# Designing a minibinder against an Mss4-like protein

The target is an Mss4-like protein from Microdochium.

Target sequence: MASTNQTQEQEAKKSSETYTGGCHCGYIKYSVVLSPPLYEREVNNCNCSVCVRLGYLLLYPEDKDLTWLNGSFERMSRYRFNTKNKDQLFCPKCGTSLAIDFRDCLRERLGKRFYGLSARTIDNVQIGKLNIRDSDGLTEEKPAVDTGGTWWDEEKQEMR

Starting binder: QRRRDHLIPLSPAQDRLIDFLEEHASQNEDFHDLLMFVEFIALSDFSDEELDDILRWAQEVAAQ

The two are predicted to dock like this:
Amino acid sequence: MASTNQTQEQEAKKSSETYTGGCHCGYIKYSVVLSPPLYEREVNNCNCSVCVRLGYLLLYPEDKDLTWLNGSFERMSRYRFNTKNKDQLFCPKCGTSLAIDFRDCLRERLGKRFYGLSARTIDNVQIGKLNIRDSDGLTEEKPAVDTGGTWWDEEKQEMR
Amino acid sequence: QRRRDHLIPLSPAQDRLIDFLEEHASQNEDFHDLLMFVEFIALSDFSDEELDDILRWAQEVAAQ
């Protein structure tokens, strides 16, 4: 048998690095393990209306690799819209957008829980060194409804 | 047409799953979200067996 068959290649360990991050004011802090490391992986720049407005540059760490420090998970405020099955996590003190919590909508299907973590919030990140890949969230959803600016009902004074 | 300029080459299991999700993304919001995950998750996060299990699930859903 060849020494480099597919099974052996799939079992090879990948390098990893640990990063810290958080909001601008320091109220929210986290630690994340990325394998491969930050500058050796692709980062998602989605054009959908929420991602554009929040400035997301997304990494997708698994829950086991992301640690919220100092009770930060409970400190964050949460925004939900549309299907309301995901939390947009942000710091209520300084407004920094940290992450998407996909909760159960993907865990049931993937057997694992993931976040959409904004690389912008990693300490000392060099944005110009990121391998950014654009994705088209505007036209790939069905029905093709990107309704930024429409979720607050001014007449009823409530979220739709 | 999907561009194939990924920084890390996709495994055959990833290729199969991505091809299926791209074809069926218009039928199910979960397929669109999953497509984003698979394209951006490092290869070490899922085994080929786990990816094939996910593909089997997606195929069953699409057949309904």
């Amino acid at each position: 048998m060849a020494s480099t068959n597919q099974t052996q290649e799939q079992e090879a360990k990948k390098s990893s690095e640990t990063y810290t991050g958080g909001c601008h004011c320091g109220y929210i802090k986290y630690s994340v393990v990325l394998s491969p490391p930050l500058y050796e992986r692709e980062v998602n720049n989605c054009n959908c209306s929420v991602c554009v407005r929040l400035g997301y540059l997304l990494l997708y760490p698994e829950d086991k690799d992301l640690t919220w420090l100092n009770g930060s998970f409970e400190r964050m405020s949460r925004y939900r819209f549309n299907t309301k099955n995901k939390d947009q996590l942000f710091c209520p003190k300084c407004g920094t957008s940290l992450a998407i919590d996909f909760r159960d909508c993907l865990r049931e299907r993937l057997g694992k829980r993931f976040y959409g973590l904004s690389a912008r919030t990693i300490d000392n990140v060099q944005i110009g060194k990121l391998n950014i890949r654009d994705s088209d969230g505007l036209t790939e959803e069905k029905p093709a409804v990107d309704t930024g600016g429409t979720w607050w009902d001014e007449e009823k004074q409530e979220m739709r | 047409q999907r561009r194939r300029d990924h920084l890390i080459p996709l495994s055959p299991a990833q290729d199969r799953l991505i091809d299926f999700l791209e074809e069926h993304a218009s039928q199910n919001e979960d397929f669109h979200d999953l497509l984003m995950f698979v394209e951006f998750i490092a290869l070490s996060d899922f085994s080929d067996e786990e990816l094939d299990d996910i593909l089997r699930w997606a195929q069953e859903v699409a057949a309904q």

Every complex here is a computer model, so each binding outcome is a prediction rather than a measurement.

## Round 1: H32Y and A42L

The starting binder is our first reference, the design to beat. What happens with H32Y in its second helix and A42L in the following loop?

Predicted binding is improved, and this variant becomes the reference. H32 only grazes target G137 and E141, whereas Y32 hydrogen-bonds to the G137 backbone and packs against G137, E140 and E141. L42, like the alanine, only brushes the target. The tyrosine's longer reach is the likelier explanation, though the mutations are not tested separately.

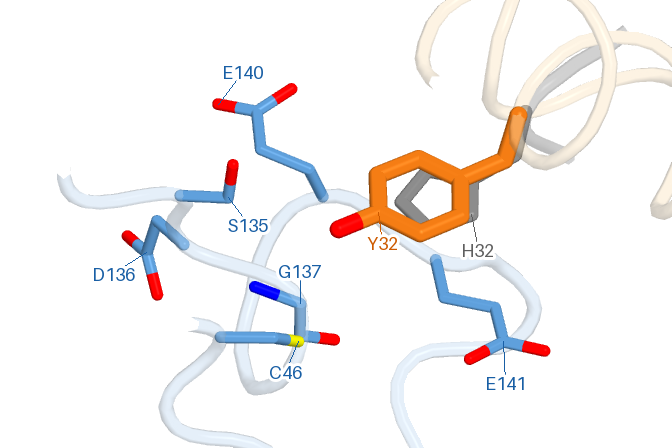
H32Y beside target G137, E140 and E141, with the old side chain gray, the new one orange and target residues blue. These views use one predicted model apiece and draw its polar contacts as dashes; the text follows the consensus of the predictions, so the two can differ.

## Round 2: D5W and L7H

How do D5W and L7H, both in the binder's N-terminal loop, compare with the reference?

The pair underperforms in silico. In the reference, D5 lightly touches target E42 and R133, while L7 packs against E40, R41, E42 and N131 and makes a backbone hydrogen bond to E42. Even charged side chains have hydrocarbon stems on which leucine can rest, and histidine may fit them less well. The variant has no reliable pose to confirm this.

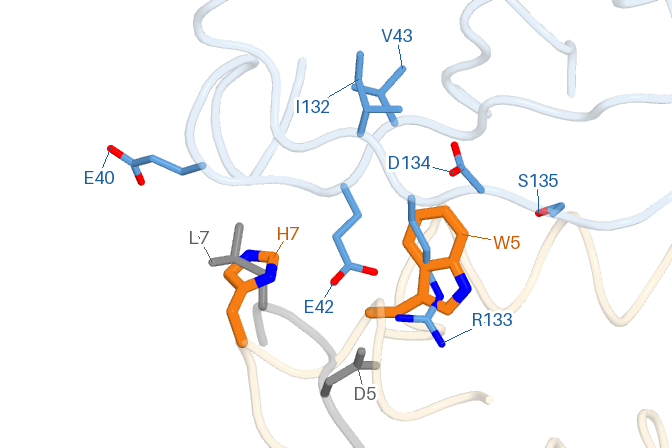
L7H and D5W overlaid on the reference pose, near target E40, E42 and R133.

## Round 3: L7D and E29H

What if L7D in that loop is paired with E29H in helix 2?

The result is a poorer predicted binder, with no trustworthy placement on the target. Aspartate would bring negative charge toward target E40 and E42, and histidine would give up the salt bridge from binder E29 to target K86. Either could contribute.

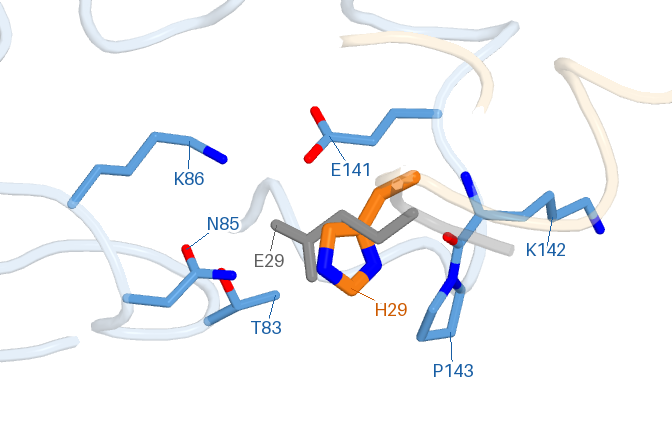
E29H near target T83, N85 and K86.

## Round 4: L7M and L34F

Does staying hydrophobic, with L7M in the loop and L34F in helix 2, make a difference?

Predicted binding is reduced, and the model settles on no dependable pose. The reference's L34 lies against target L106 and L110. A rigid ring there, or a flexible methionine at binder position 7, may fit less snugly than leucine.

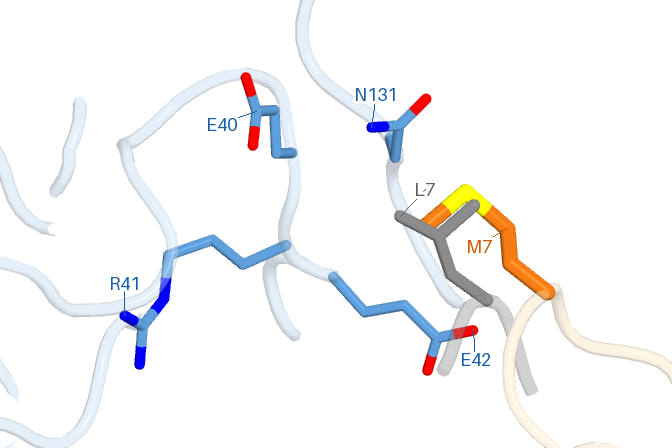
L7M near target E40, R41, E42 and N131.

## Round 5: F37E

What does F37E, in the middle of helix 2, do by itself?

It underperforms in silico. Binder F37 sits among target Y60, F102, L106, L110 and F114, a patch of aromatic and aliphatic side chains. The variant's pose is uncertain, but glutamate would remove the ring and put a charge where it is poorly solvated. As a lone mutation, it is direct evidence that this position matters.

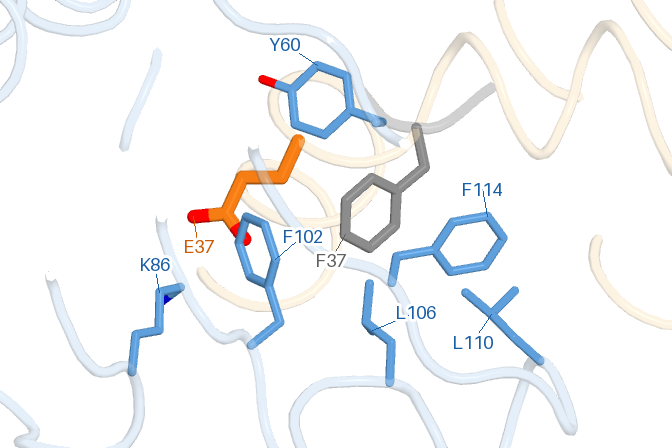
F37E overlaid on the reference pose, among target Y60, F102, L106, L110 and F114.

## Round 6: S26E and F37E

And if F37E comes with S26E in helix 1?

Predicted binding is greatly reduced, again without a credible pose. Binder S26 only skims target K142, so glutamate might have found a charge partner there. Yet the drop is larger than with F37E alone, hinting at an added cost that the contacts do not explain.

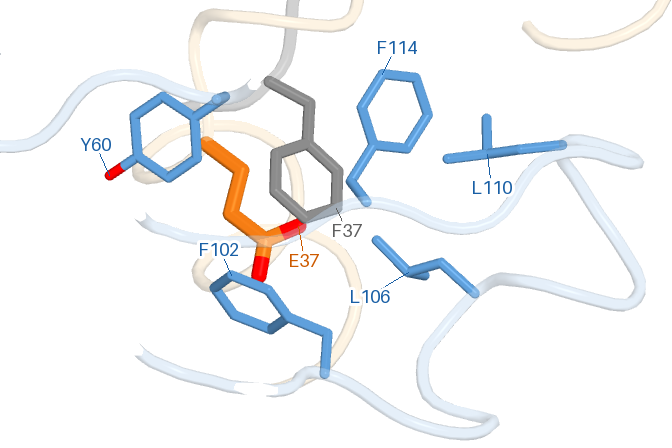
F37E overlaid on the reference pose, with target Y60, F102 and F114.

## Round 7: D30L and L34M

How do D30L and L34M, one turn apart in helix 2, fare?

They make a poorer predicted binder. D30 packs against target L106, but L30 merely grazes C105 and L106. M34 keeps L106 and loses L110. Adding hydrophobic character here yields looser packing, which suggests that shape matters too.

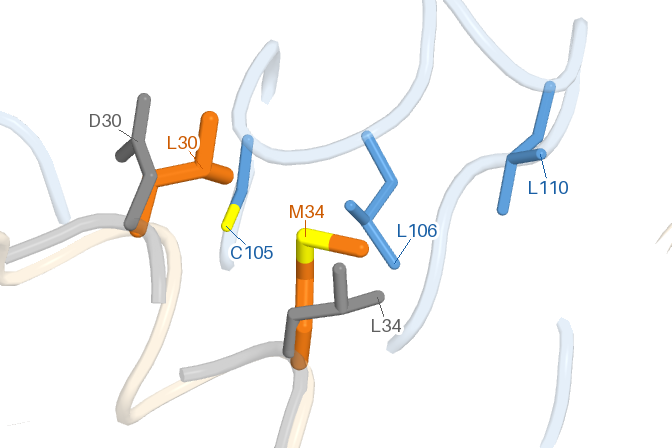
L34M and D30L near target C105, L106 and L110.

## Round 8: L34K

What about L34K alone, in the same helix?

Predicted binding is reduced, and the binder cannot be placed with confidence. Lysine has a long hydrocarbon stem, but its charged tip is probably a poor substitute for leucine's branched end against target L106 and L110.

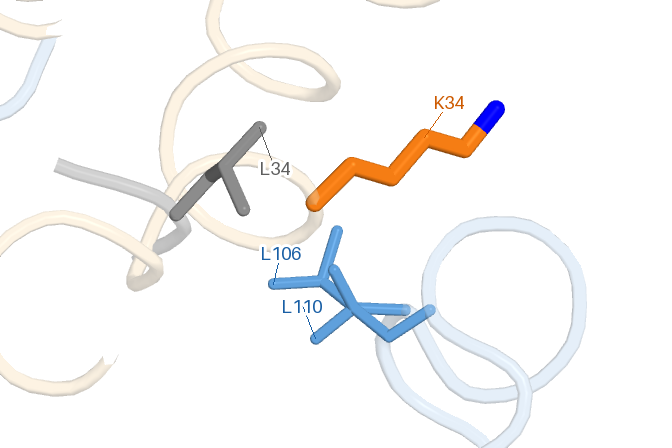
L34K overlaid on the reference pose, beside target L106 and L110.

## Round 9: E39K and F46A

What follows from E39K in helix 2 together with F46A in the loop beyond it?

Predicted binding is essentially unchanged, so the reference stays. K39 loses the glutamate's salt bridge to target R133 and only brushes E42. A46 gives up the phenylalanine's packing on target L110, K112 and F114. The pose shifts, and binder H6, L7 and D45 lose contacts too. The contacts do not explain why so much loss costs so little.

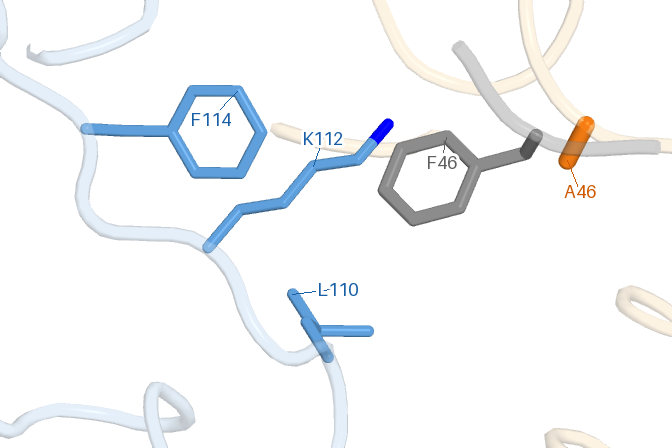
F46A near target L110, K112 and F114.

## Round 10: Y32R and D45R

How does the binder respond to Y32R in helix 2 and D45R in the following loop?

This variant underperforms in silico. R45 swaps the aspartate's unfavorable approach to target E62 for salt bridges with E62 and D65, though it nears the like-charged K64 and lacks the backbone hydrogen bond to K112. R32 loses the tyrosine's hydrogen bond and packing, and just grazes target V145. The new salt bridges apparently cannot offset these losses.

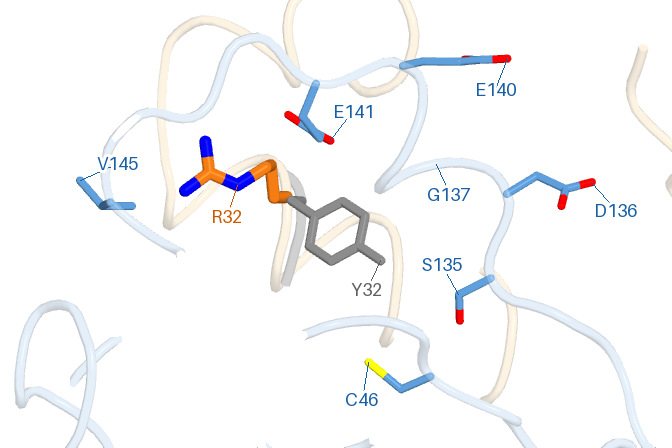
Y32R near target G137, E140, E141 and V145.

## Round 11: R3I and L7R

What do R3I and L7R do in the N-terminal loop?

Predicted binding is reduced. Arginine might seem suited to target E40 and E42, but R7 only brushes E42 and N131, losing the leucine's packing and backbone hydrogen bond. I3 loses a faint contact with target R133, and binder H6 stops packing there. Every replacement of L7 so far accompanies a decline, although always alongside another mutation.

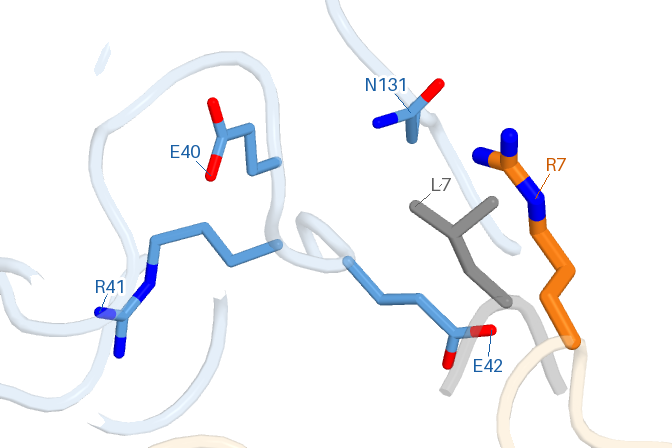
L7R near target E40, R41, E42 and N131.

## Round 12: L34N and F40L

Where do L34N and F40L, both in helix 2, leave the design?

It is a much poorer predicted binder, with no reliable pose. Asparagine puts a polar amide where leucine met target L106 and L110. Binder F40 spreads across target E42, V43, N44, Y60 and R133, a surface that the smaller leucine probably cannot cover. The blame cannot be divided between them.

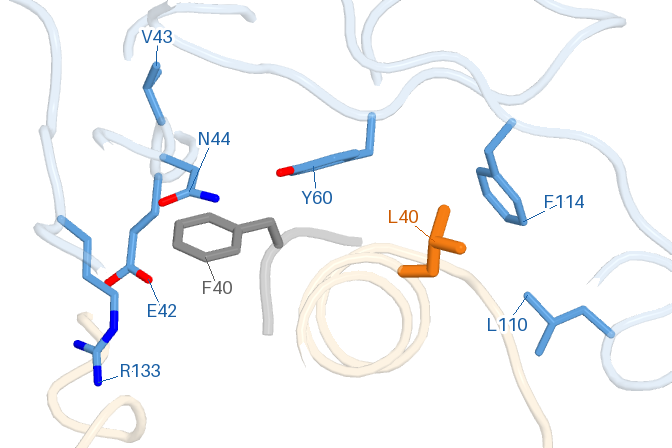
F40L overlaid on the reference pose, near target E42, V43, N44, Y60 and R133.

## Round 13: E29K and L42D

What comes of two changes in charge, E29K in helix 2 and L42D in the following loop?

The combination underperforms in silico. K29 trades the salt bridge with target K86 for packing on T83, and D42 settles against target S35 and P36. Elsewhere, binder H6 releases target R133, L7 releases E40, and D45 loses its backbone hydrogen bond to K112. These scattered losses may outweigh the local gains.

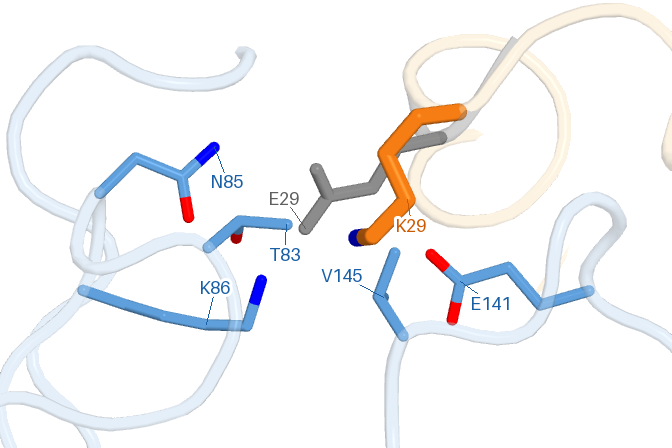
E29K near target T83, N85 and K86.

## Round 14: E29Y and M36V

How do E29Y and M36V, both in helix 2, compare?

Predicted binding is about the same, and neither is kept. Y29 only skims target K86 and K142, without the salt bridge, while V36 keeps the methionine's contact with target Y60 but not S135. That salt bridge therefore looks dispensable, and its loss alone is unlikely to explain rounds 3 and 13.

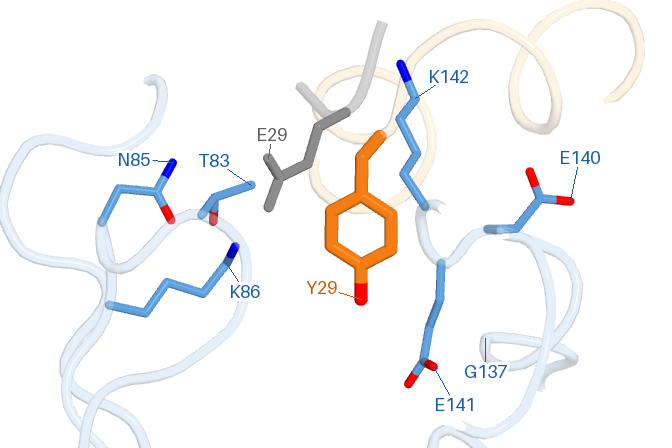
E29Y near target N85, K86 and K142.

## Round 15: R3Y and D33G

What happens with R3Y near the N-terminus and D33G in helix 2?

The variant is a poorer predicted binder, and its pose is unresolved. R3 makes only faint contact with target R133, whereas D33 forms a salt bridge with target K86. Glycine removes that bridge and tends to destabilize helices, making D33G the more plausible, though unproven, cause.

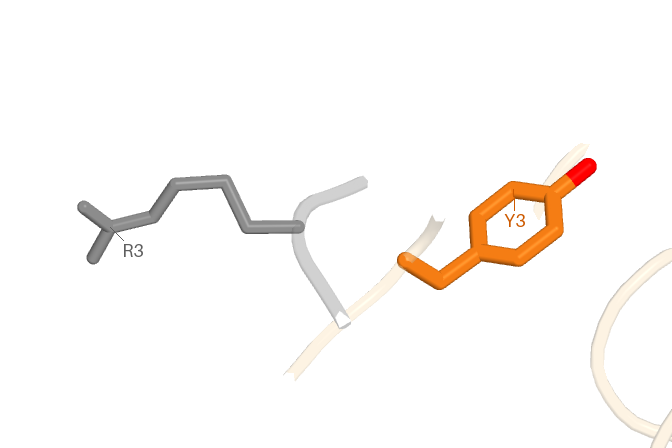
R3Y, with no target residue close enough to be drawn.

## Round 16: M36F

What does M36F alone do to helix 2's fit?

Predicted binding is reduced. M36 packs on target Y60 and S135, but F36 barely reaches N44 and Y60. The pose shifts and binder Y32 stops packing on target G137. Since valine was tolerated here, albeit in a pair, the ring is probably too bulky.

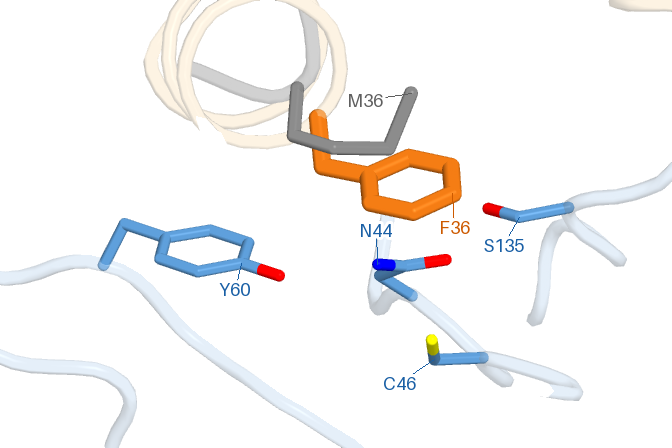
M36F near target N44, Y60 and S135.

## Round 17: I8V and I41G

What if two loop isoleucines shrink, through I8V and I41G?

This design outperforms the reference in silico by a wide margin and replaces it. V8 gives up packing on target P36 and merely grazes E40, and position 41 has no steady target contact before or after the change.

The gains lie in the loop after helix 2. Binder L42 now packs on target F114 and L43 on L110, while D45 exchanges its backbone hydrogen bond to K112 for a salt bridge. Binder F46 lets go of F114. Glycine permits backbone angles that isoleucine disfavors, so it may let the loop reseat itself, but a contribution from I8V cannot be excluded.

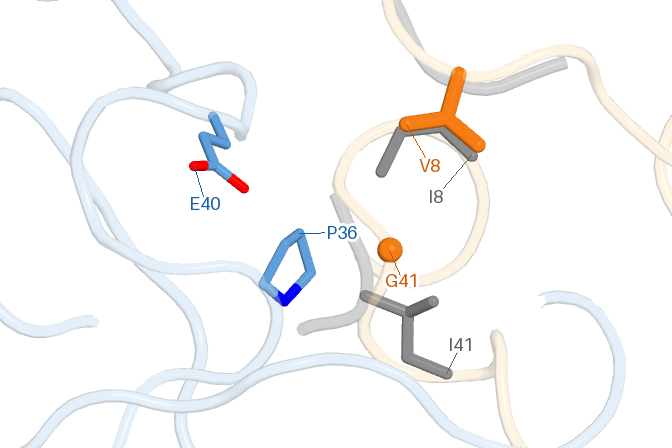
I8V and I41G, with target P36 and E40.

## Round 18: F37L and F40M

How do F37L and F40M in helix 2 fare against the new reference?

They underperform in silico. L37 keeps target Y60 but loses F102, L106 and L110. M40 retains most of the phenylalanine's partners but loses V43. Both replacements are hydrophobic, so the likely shortfall is the breadth of the aromatic rings.

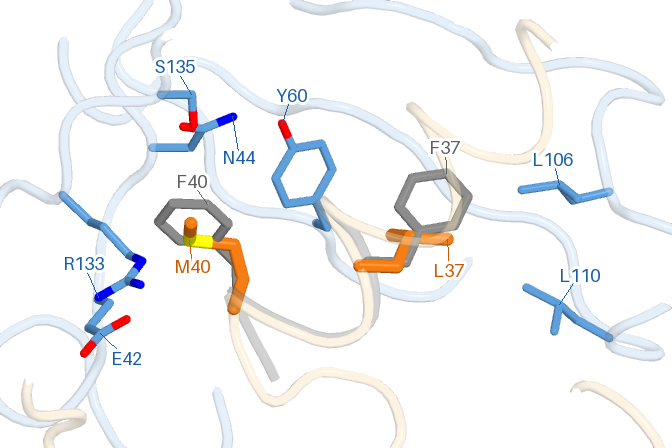
F40M and F37L near target E42, N44, Y60, L106, L110 and R133.

## Round 19: L42A

What does L42A, restoring the loop's original alanine, do now?

Predicted binding is improved, and the mutation is kept. L42 packs on target Y60 and F114, while A42 touches only F114, and binder L43 moves from target L110 to F114. The smaller side chain may let the loop sit more comfortably. This also supports H32Y as the source of the gain in round 1, although the loop has changed since.

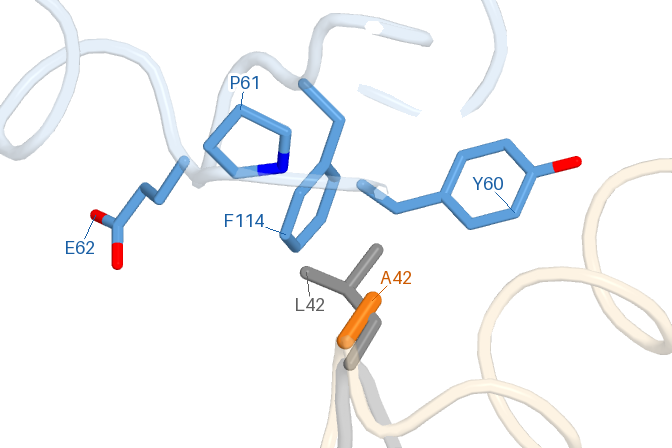
L42A near target Y60, P61, E62 and F114.

## The resulting design

The best design overall carries I8V, H32Y and I41G. It is a far better predicted binder than the start, with a confidently modeled interface.

Final binder: QRRRDHLVPLSPAQDRLIDFLEEHASQNEDFYDLLMFVEFGALSDFSDEELDDILRWAQEVAAQ

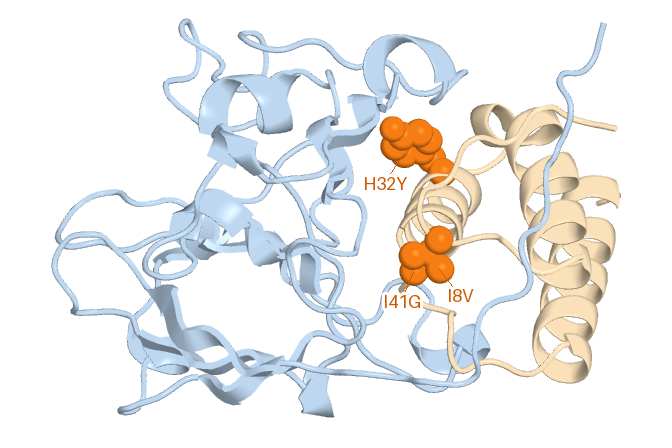
The final complex, with the target pale blue, the binder pale orange and side chains that differ from the start as orange spheres.

## What this target wants

The predictions favor a helix that covers the target's hydrophobic patch with well-fitting side chains. Binder F37 belongs among target Y60, F102, L106, L110 and F114, with leucine at 34 against L106 and L110 and phenylalanine at 40 across E42, V43, N44, Y60 and R133. Position 36 suits a modest hydrophobic residue such as methionine.

Around that core, they favor tyrosine at 32 for the backbone of target G137, aspartate at 33 for K86, and leucine at 7 against E40, R41, E42 and N131, though this evidence comes from paired mutations. Small residues at 41 and 42, in designs that also carry V8, go with a loop that packs on target F114 and pairs D45 with K112.

The predictions disfavor charged or polar residues at 34 and 37, smaller replacements for the core phenylalanines, a ring at 36, and replacing L7. Salt bridges at binder positions 29 and 39 appear negotiable, and new ones should not come at the expense of close packing.